Side-chain swaps in a minibinder against a bacterial DUF4286 protein

The target was a bacterial DUF4286 domain-containing protein, and the sequence used may represent a single domain of it. The binding site lay mainly on its beta strands, bordered by loop and helix residues.

Target sequence: MILFNTTFNLDTAVEAAWLQWARDVYFTLALDSGYVHKHHLMKLRYEDENNGSTYSLQLFFEKDTHLEKFLVEYEFKAMEELSMRFGANAVYFQTMLDVVI

Starting minibinder, 76 residues: GILHLVVPVPSDGSDLEADVVVRDEEGNILAGSNVNAKDKAEMDRVLRDIIRFIRRVLGIDLGLEIEFAPAELVPN

Structure prediction before any mutation:
């Protein structure tokens, strides 16, 4: 099982709108794809106020081929909307993790 | 290490786009991102924010050097 993790850092002024995007756009697209095994959205509990807000947006895939198809067919659409709505106020990086336990 | 990015600048005034790929010594991808920005100043700011964020979260030694070049001169 693979975790596709997107780590976001948000300007606090856009946090509420970003949460709506995450729920209504990103996770809706992810679930509609049929490739995602499960998902979580987690917020960093303790953070210096000058760093904004940090979230871990997590998609779990049973197979490499499901992840590959999701990235090619779906993910770019959500990320295009992210860029249009939030620009520099929502920066991110992505990592892939193998589930060990 | 130092990530050297060459950011293509479209001549038609369209937005700038950069791919960020952070690799280890063996060439494995540790992290990736993609950035769209309206101009060089925004691209520079966003790229620096992303690198600082990656350094903070992953705890890796990562610097950034940015070069802006005409899109015609940047290989795919």
């Amino acid at each position: 099982m693979i975790l596709f993790n997107t780590t976001f850092n948000l300007d606090t002024a856009v946090e509420a709108a970003w949460l709506q995007w995450a729920r209504d756009v990103y996770f809706t697209l992810a679930l509609d794809s049929g490739y995602v095994h499960k998902h979580h959205l987690m917020k960093l509990r303790y953070e210096d106020e000058n760093n904004g807000s940090t979230y871990s947006l997590q998609l779990f895939f049973e197979k490499d081929t499901h992840l590959e198809k999701f990235l090619v067919e779906y993910e770019f659409k959500a990320m295009e909307e992210l860029s249009m709505r939030f620009g520099a106020n929502a920066v991110y990086f992505q990592t892939m993790l193998d589930v060990v336990i | 290490g130092i990530l050297h990015l060459v950011v293509p600048v479209p001549s038609d005034g369209s937005d700038l786009e950069a791919d960020v790929v952070v690799r280890d010594e063996e060439g494995n991808i540790l992290a990736g991102s993609n950035v769209n920005a309206k101009d060089k100043a925004e691209m520079d700011r966003v790229l620096r924010d992303i690198i600082r964020f990656i350094r903070r979260v992953l705890g890796i030694d990562l610097g950034l050097e940015i070069e802006f070049a005409p899109a015609e001169l940047v290989p795919n």

All structures and binding effects described here were predicted by computation, and none was measured.

In the starting model, the binder's third strand ran alongside a target strand, making backbone hydrogen bonds to the target's Tyr92 and Gln94. The binder's first helix lay across target residues Ala88, Val91 and Phe93 and reached toward Asn9 and Glu47. Each step made one swap in the parent, meaning the best design up to that point, and was judged against it.

Step 1. F53D replaced a phenylalanine in the binder's helix that rested against the target's Thr7, Phe8, Asn9, Thr54 and Phe93. The variant's predicted affinity sank far below the parent's. It could not be placed reliably on the target, so its contacts were unknown. Aspartate probably left this patch poorly covered while putting a charge where it would have to shed water.

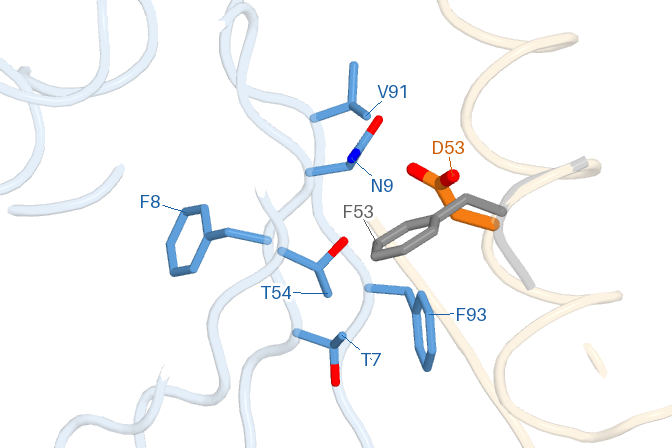
F53D laid onto the parent's pose near target Thr7, Asn9 and Phe93, with the old side chain in gray, the new one in orange and the target's residues in blue. The close-ups each come from a single predicted structure, whose polar contacts are dashed; a bond that most other predictions lack is treated as absent in the text.

Step 2. F53W put a larger aromatic ring in place of the same phenylalanine, over the patch around target Asn9 and Phe93. This variant was predicted to bind about as well as the parent and was not kept. Tryptophan retained the old ring's contacts except for target Thr54. Elsewhere, binder Asn36 gained a hydrogen bond to target Ser83, binder Glu42 met target Ala88, and binder Val46 shifted from Ala88 to Val91, while binder Arg56 lost its hold on target Glu47 and Asn51. The extra bulk seemed to be absorbed by a rearrangement whose gains and losses cancelled.

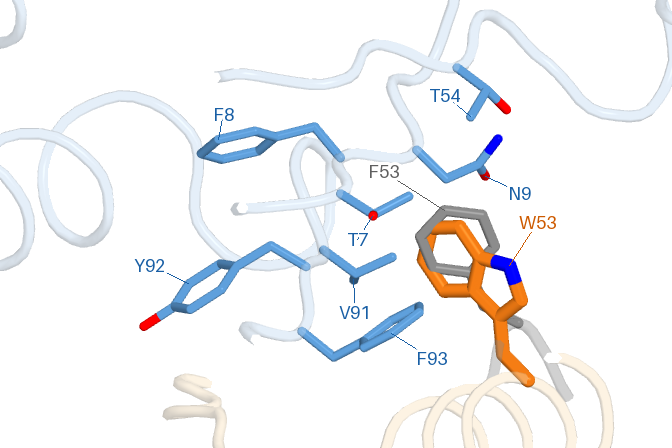
F53W beside target Thr7, Phe8, Asn9, Thr54 and Phe93.

Step 3. I54S exchanged a helix isoleucine that touched target Phe93 for a small polar residue. The computed verdict was a loss, and the model offered no dependable bound arrangement. Serine likely gave up the nonpolar packing that isoleucine had supplied against the aromatic ring.

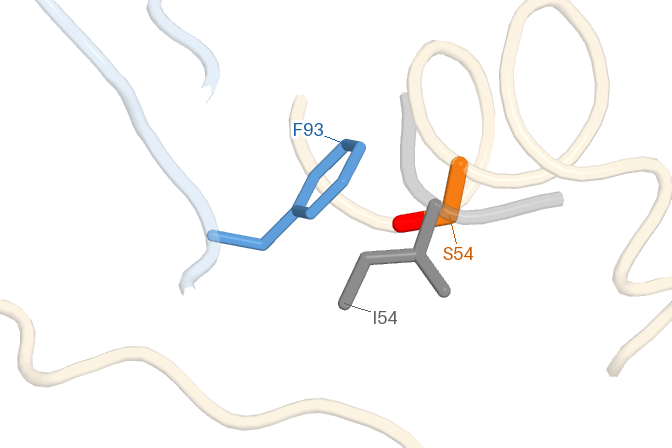
I54S next to target Phe93.

Step 4. F53R placed a long, positively charged side chain where the binder's phenylalanine covered target Thr7, Phe8, Asn9, Thr54 and Phe93. With this swap, the modelled affinity fell steeply, and the binder's position became uncertain. Since charges of both signs had now fared badly, the patch appeared to call for a hydrophobic partner, even though some of its own residues were polar.

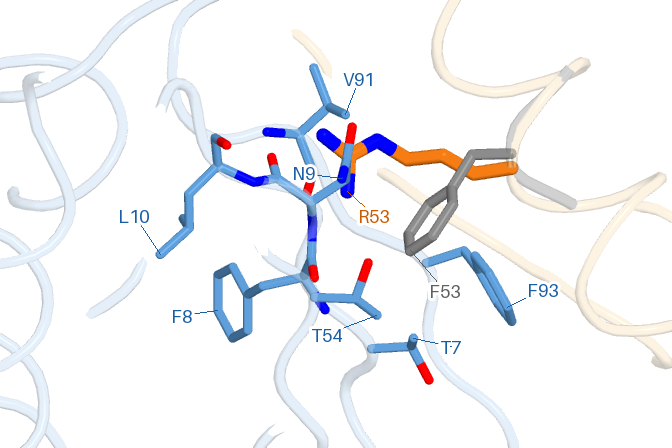
F53R laid onto the parent's pose among target Thr7, Asn9, Leu10, Thr54 and Phe93.

Step 5. A31P altered an alanine in the binder's third strand that only grazed target Phe93, Gln94 and Thr95. With proline there, the binder was predicted to hold the target far less tightly, and no trustworthy complex emerged. Proline lacks a backbone amide hydrogen and restricts backbone angles, so it may have distorted the strand just beside its pairing with the target. The position may also simply have needed a small nonpolar side chain.

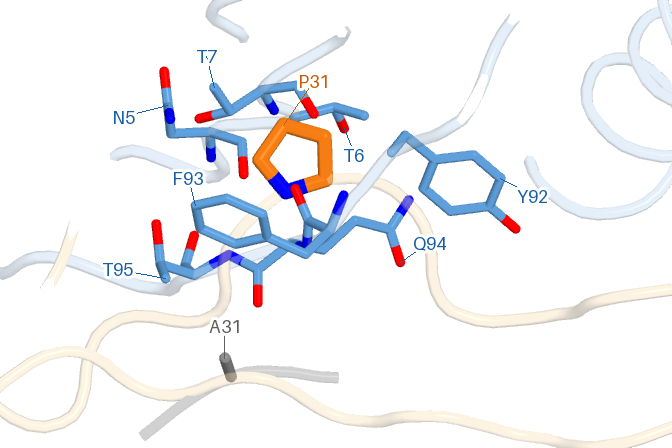
A31P laid onto the parent's pose near target Tyr92, Phe93, Gln94 and Thr95.

Step 6. R56H replaced the helix arginine that formed a salt bridge with target Glu47 and leaned on target Asn51. Under this swap, the interface was expected to become weaker. The pose was too uncertain to show new contacts, but histidine is shorter and mostly uncharged at neutral pH, so it probably could not maintain the salt bridge.

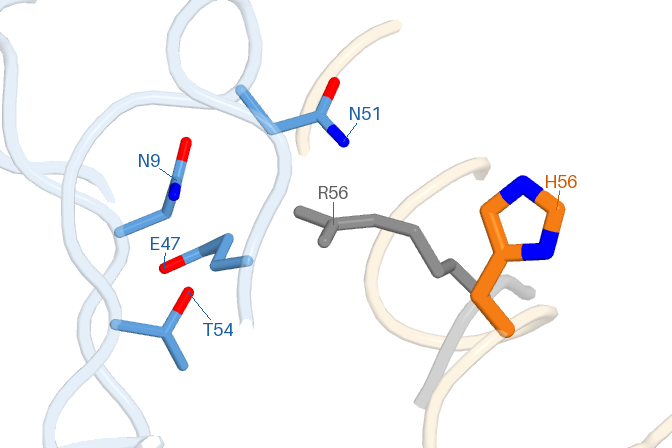
R56H with target Asn9, Glu47, Asn51 and Thr54.

Step 7. G32T added a side chain to a binder strand glycine whose backbone was hydrogen bonded to that of target Gln94. The variant's predicted affinity rose above the parent's, and it became the new parent. Thr32 made the same backbone bond and nothing more, so the contacts did not explain the gain. One possibility was that threonine, which favors strand conformations far more than flexible glycine, steadied the segment in the shape needed for pairing.

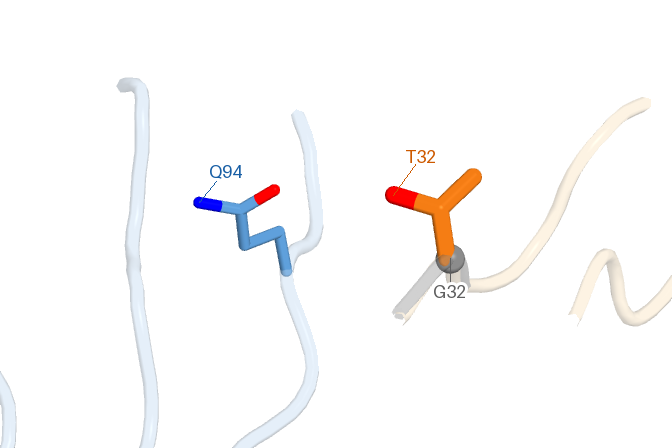
G32T opposite target Gln94.

Step 8. L58R, made in the parent now carrying Thr32, changed a helix leucine in contact with target Phe93. This variant was modelled as a far weaker binder than the parent and had no well-defined pose. Arginine probably brought an unpartnered charge into the nonpolar cluster around the target's ring.

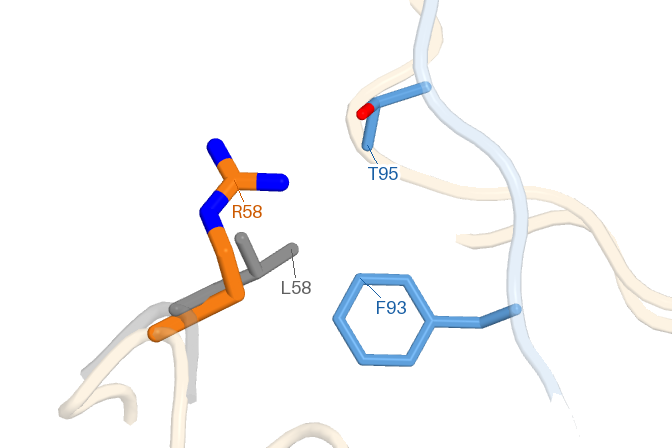
L58R near target Phe93 and Thr95.

Step 9. I54R substituted arginine for the binder isoleucine that sat against target Phe93. The predicted verdict was a heavy loss, with no reliable structure from which to read contacts. The penalty was of a larger order than serine's, suggesting that a long charged group added crowding and a desolvation cost to the loss of isoleucine's packing.

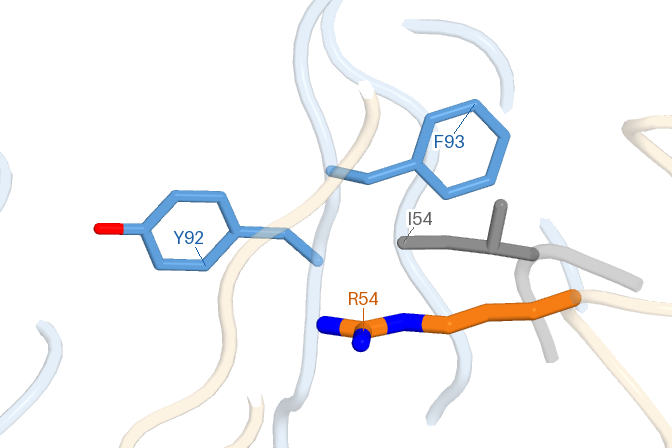
I54R beside target Tyr92 and Phe93.

Step 10. A31S added a hydroxyl to the binder alanine that lightly brushed target Phe93, Gln94 and Thr95. With serine introduced, the computed affinity dropped sharply, and the binding arrangement was left unresolved. Alanine's faint contacts did not account for so large an effect. Taken with proline, the result hinted that the binder needed a small, nonpolar residue with an ordinary backbone here, perhaps for its own fold.

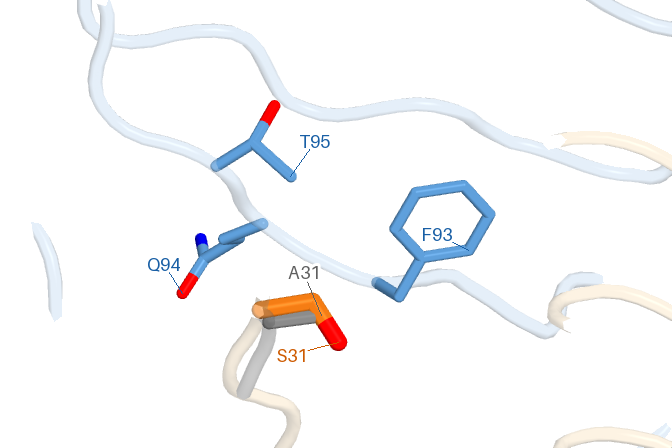
A31S alongside target Phe93, Gln94 and Thr95.

Step 11. I54Y set an aromatic side chain where the binder's isoleucine met target Phe93. In the prediction, the binder appeared to grip the target much less tightly and settled into no clear pose. Although aromatic rings often pack well together, this position probably lacked room for tyrosine or a partner for its hydroxyl.

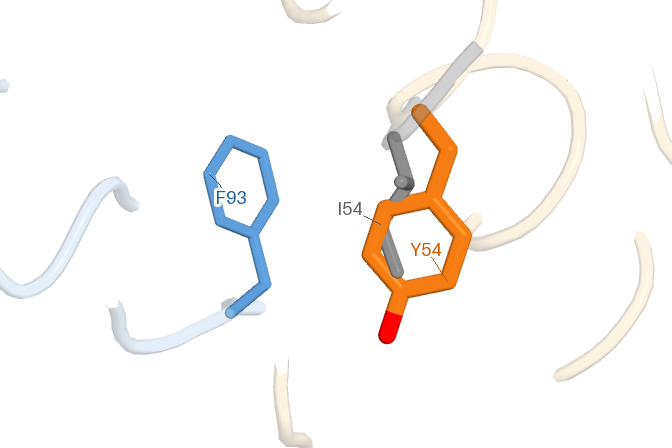
I54Y next to target Phe93.

Step 12. R56I put a branched hydrophobic residue in place of the binder arginine, which in this parent paired with target Glu47 and both touched and hydrogen bonded to target Asn51. The modelled interface became weaker. Ile56 made no lasting contact with the target, and new contacts from binder Asn36 to target Ser83 and from binder Glu42 to target Ala88 did not make up the difference. As with histidine, the likely cause was the loss of arginine's reach and positive charge.

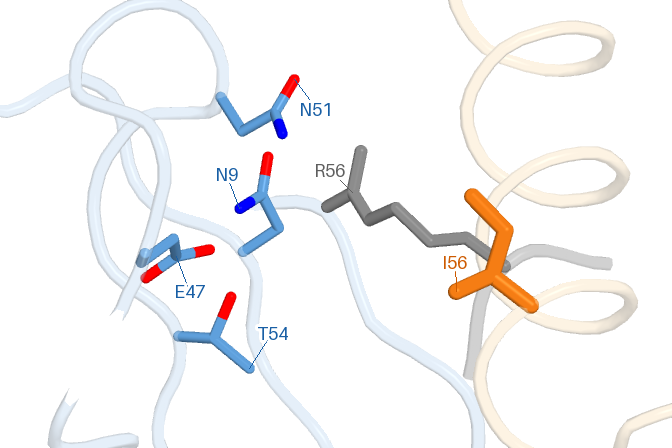
R56I with target Asn9, Glu47, Asn51 and Thr54.

Step 13. I54A trimmed the binder isoleucine lying on target Phe93 down to a methyl group. The variant's predicted affinity sank below the parent's. Ala54 still touched Phe93, and binder Asn34 recovered a backbone hydrogen bond to target Tyr92, but binder Ser33 lost its contact with Phe93 and binder Arg56 its hydrogen bond to target Asn51. Across the swaps at position 54, small residues cost less than large ones, consistent with a snug space that isoleucine filled well.

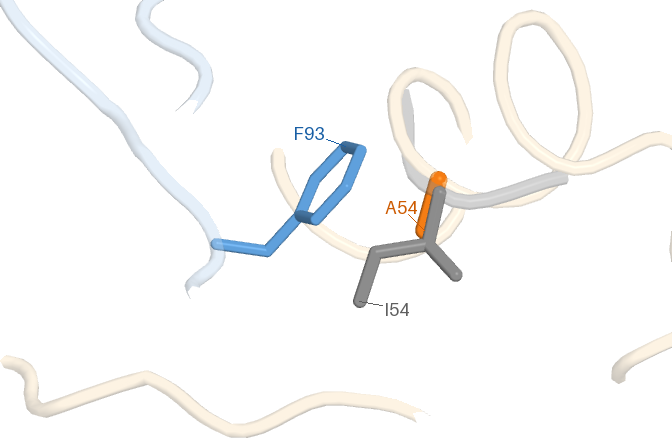
I54A facing target Phe93.

Step 14. I50L exchanged a helix isoleucine that rested on target Val91 for its isomer, leucine. This variant was predicted to be a stronger binder than the parent and was carried forward, along with Thr32. Leu50 only skimmed target Tyr92 and Phe93, and binder Arg56 lost its hydrogen bond to target Asn51, so the contacts offered no clear explanation. Leucine's greater preference for helices, or a better fit within the binder, may have been responsible.

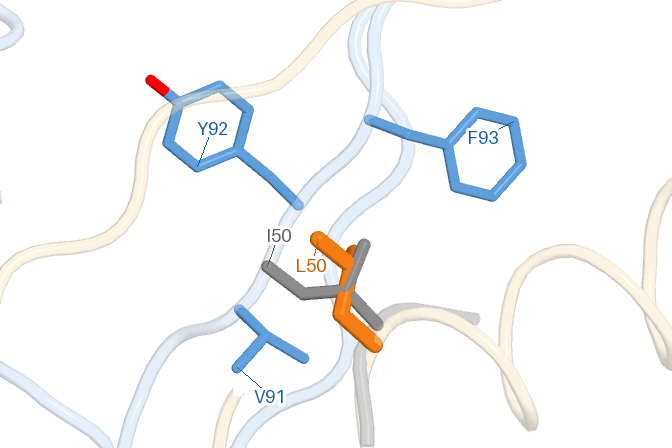
I50L near target Val91, Tyr92 and Phe93.

Step 15. D49R reversed the charge of a helix aspartate that had no consistent contact with the target. The computed verdict was a gain, and the swap joined Thr32 and Leu50 in the parent. Arg49 formed a salt bridge with target Asp11, hydrogen bonded to target Asn9 and the backbone of Ala88, and lay against Val91. Arginine seemed well matched to this spot, with a long stem for the nonpolar surface and a charged tip for the polar groups. Removing a negative charge from the vicinity of Asp11 may also have helped.

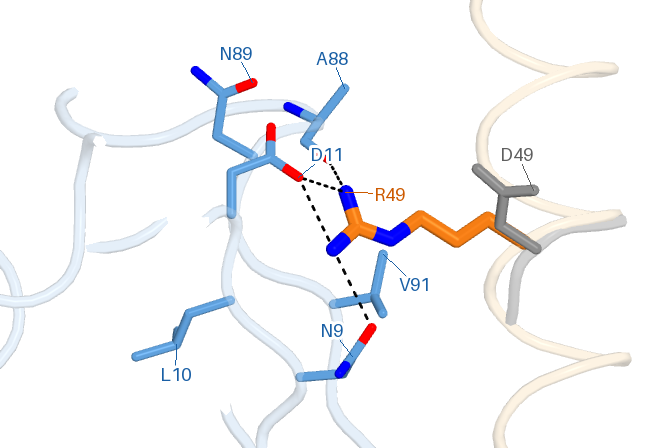
D49R among target Asn9, Asp11, Ala88 and Val91.

Step 16. F53L put a smaller aliphatic side chain in place of the binder ring that spanned target Thr7, Phe8, Asn9, Thr54 and Phe93. Under this swap, the interface was expected to become stronger, and the variant replaced the parent. Leu53 touched only Asn9 and Phe93, while binder Leu58 gained a contact with target Thr95 and binder Ala31 lost its contact with Phe93. Leucine preserved the hydrophobic character that the charged swaps had removed and may have let the helix seat more comfortably. It was tried only with Thr32, Arg49 and Leu50 present, so its benefit could have depended on them.

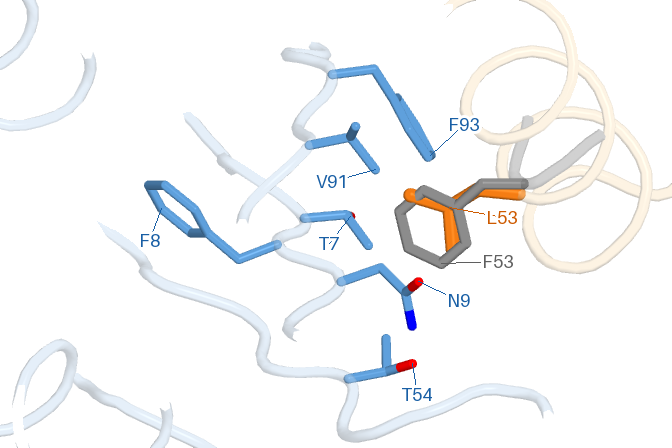
F53L beside target Thr7, Phe8, Asn9, Thr54 and Phe93.

The best design of the series was G32T+D49R+I50L+F53L. It ranked far above the starting design in predicted binding, and its interface was modelled with confidence.

Final sequence: GILHLVVPVPSDGSDLEADVVVRDEEGNILATSNVNAKDKAEMDRVLRRLIRLIRRVLGIDLGLEIEFAPAELVPN

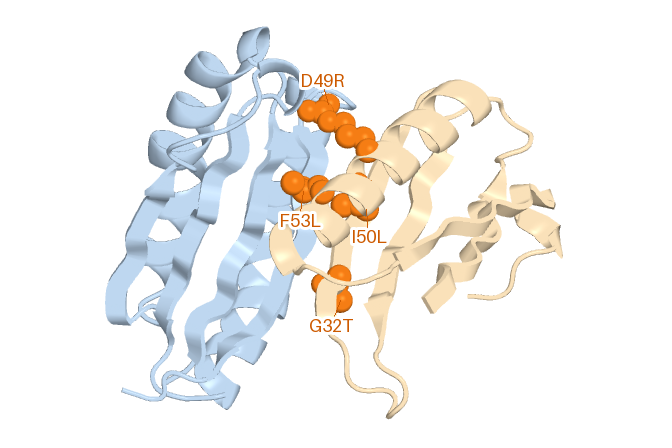
The whole final complex, with the target in pale blue, the binder in pale orange and the side chains of G32T+D49R+I50L+F53L as orange spheres.

Overall, the predictions favored a binder that surrounded target Phe93 with medium-sized aliphatic side chains, supplied here by Leu53, Ile54, Val57 and Leu58 of the helix. Position 53 accepted aromatic rings but did best with leucine, while position 54 preferred isoleucine to every smaller or larger residue tried. Val57 was never varied. At nearby position 50, leucine was favored over isoleucine despite touching the target only lightly.

Beside this cluster, the predictions favored a binder strand hydrogen bonded to the target's backbone, through Thr32 to Gln94 and through Ser33 to Tyr92, with threonine preferred to glycine at 32 and alanine kept at 31. At the rim they favored long, positive side chains, with binder Arg49 reaching target Asp11 and Asn9, and binder Arg56 reaching target Glu47 and Asn51. The changes to avoid in the binder, by the same predictions, were charged residues at 53, 54 or 58, a much smaller or bulkier residue at 54, proline or serine at 31, and the loss of arginine at 56.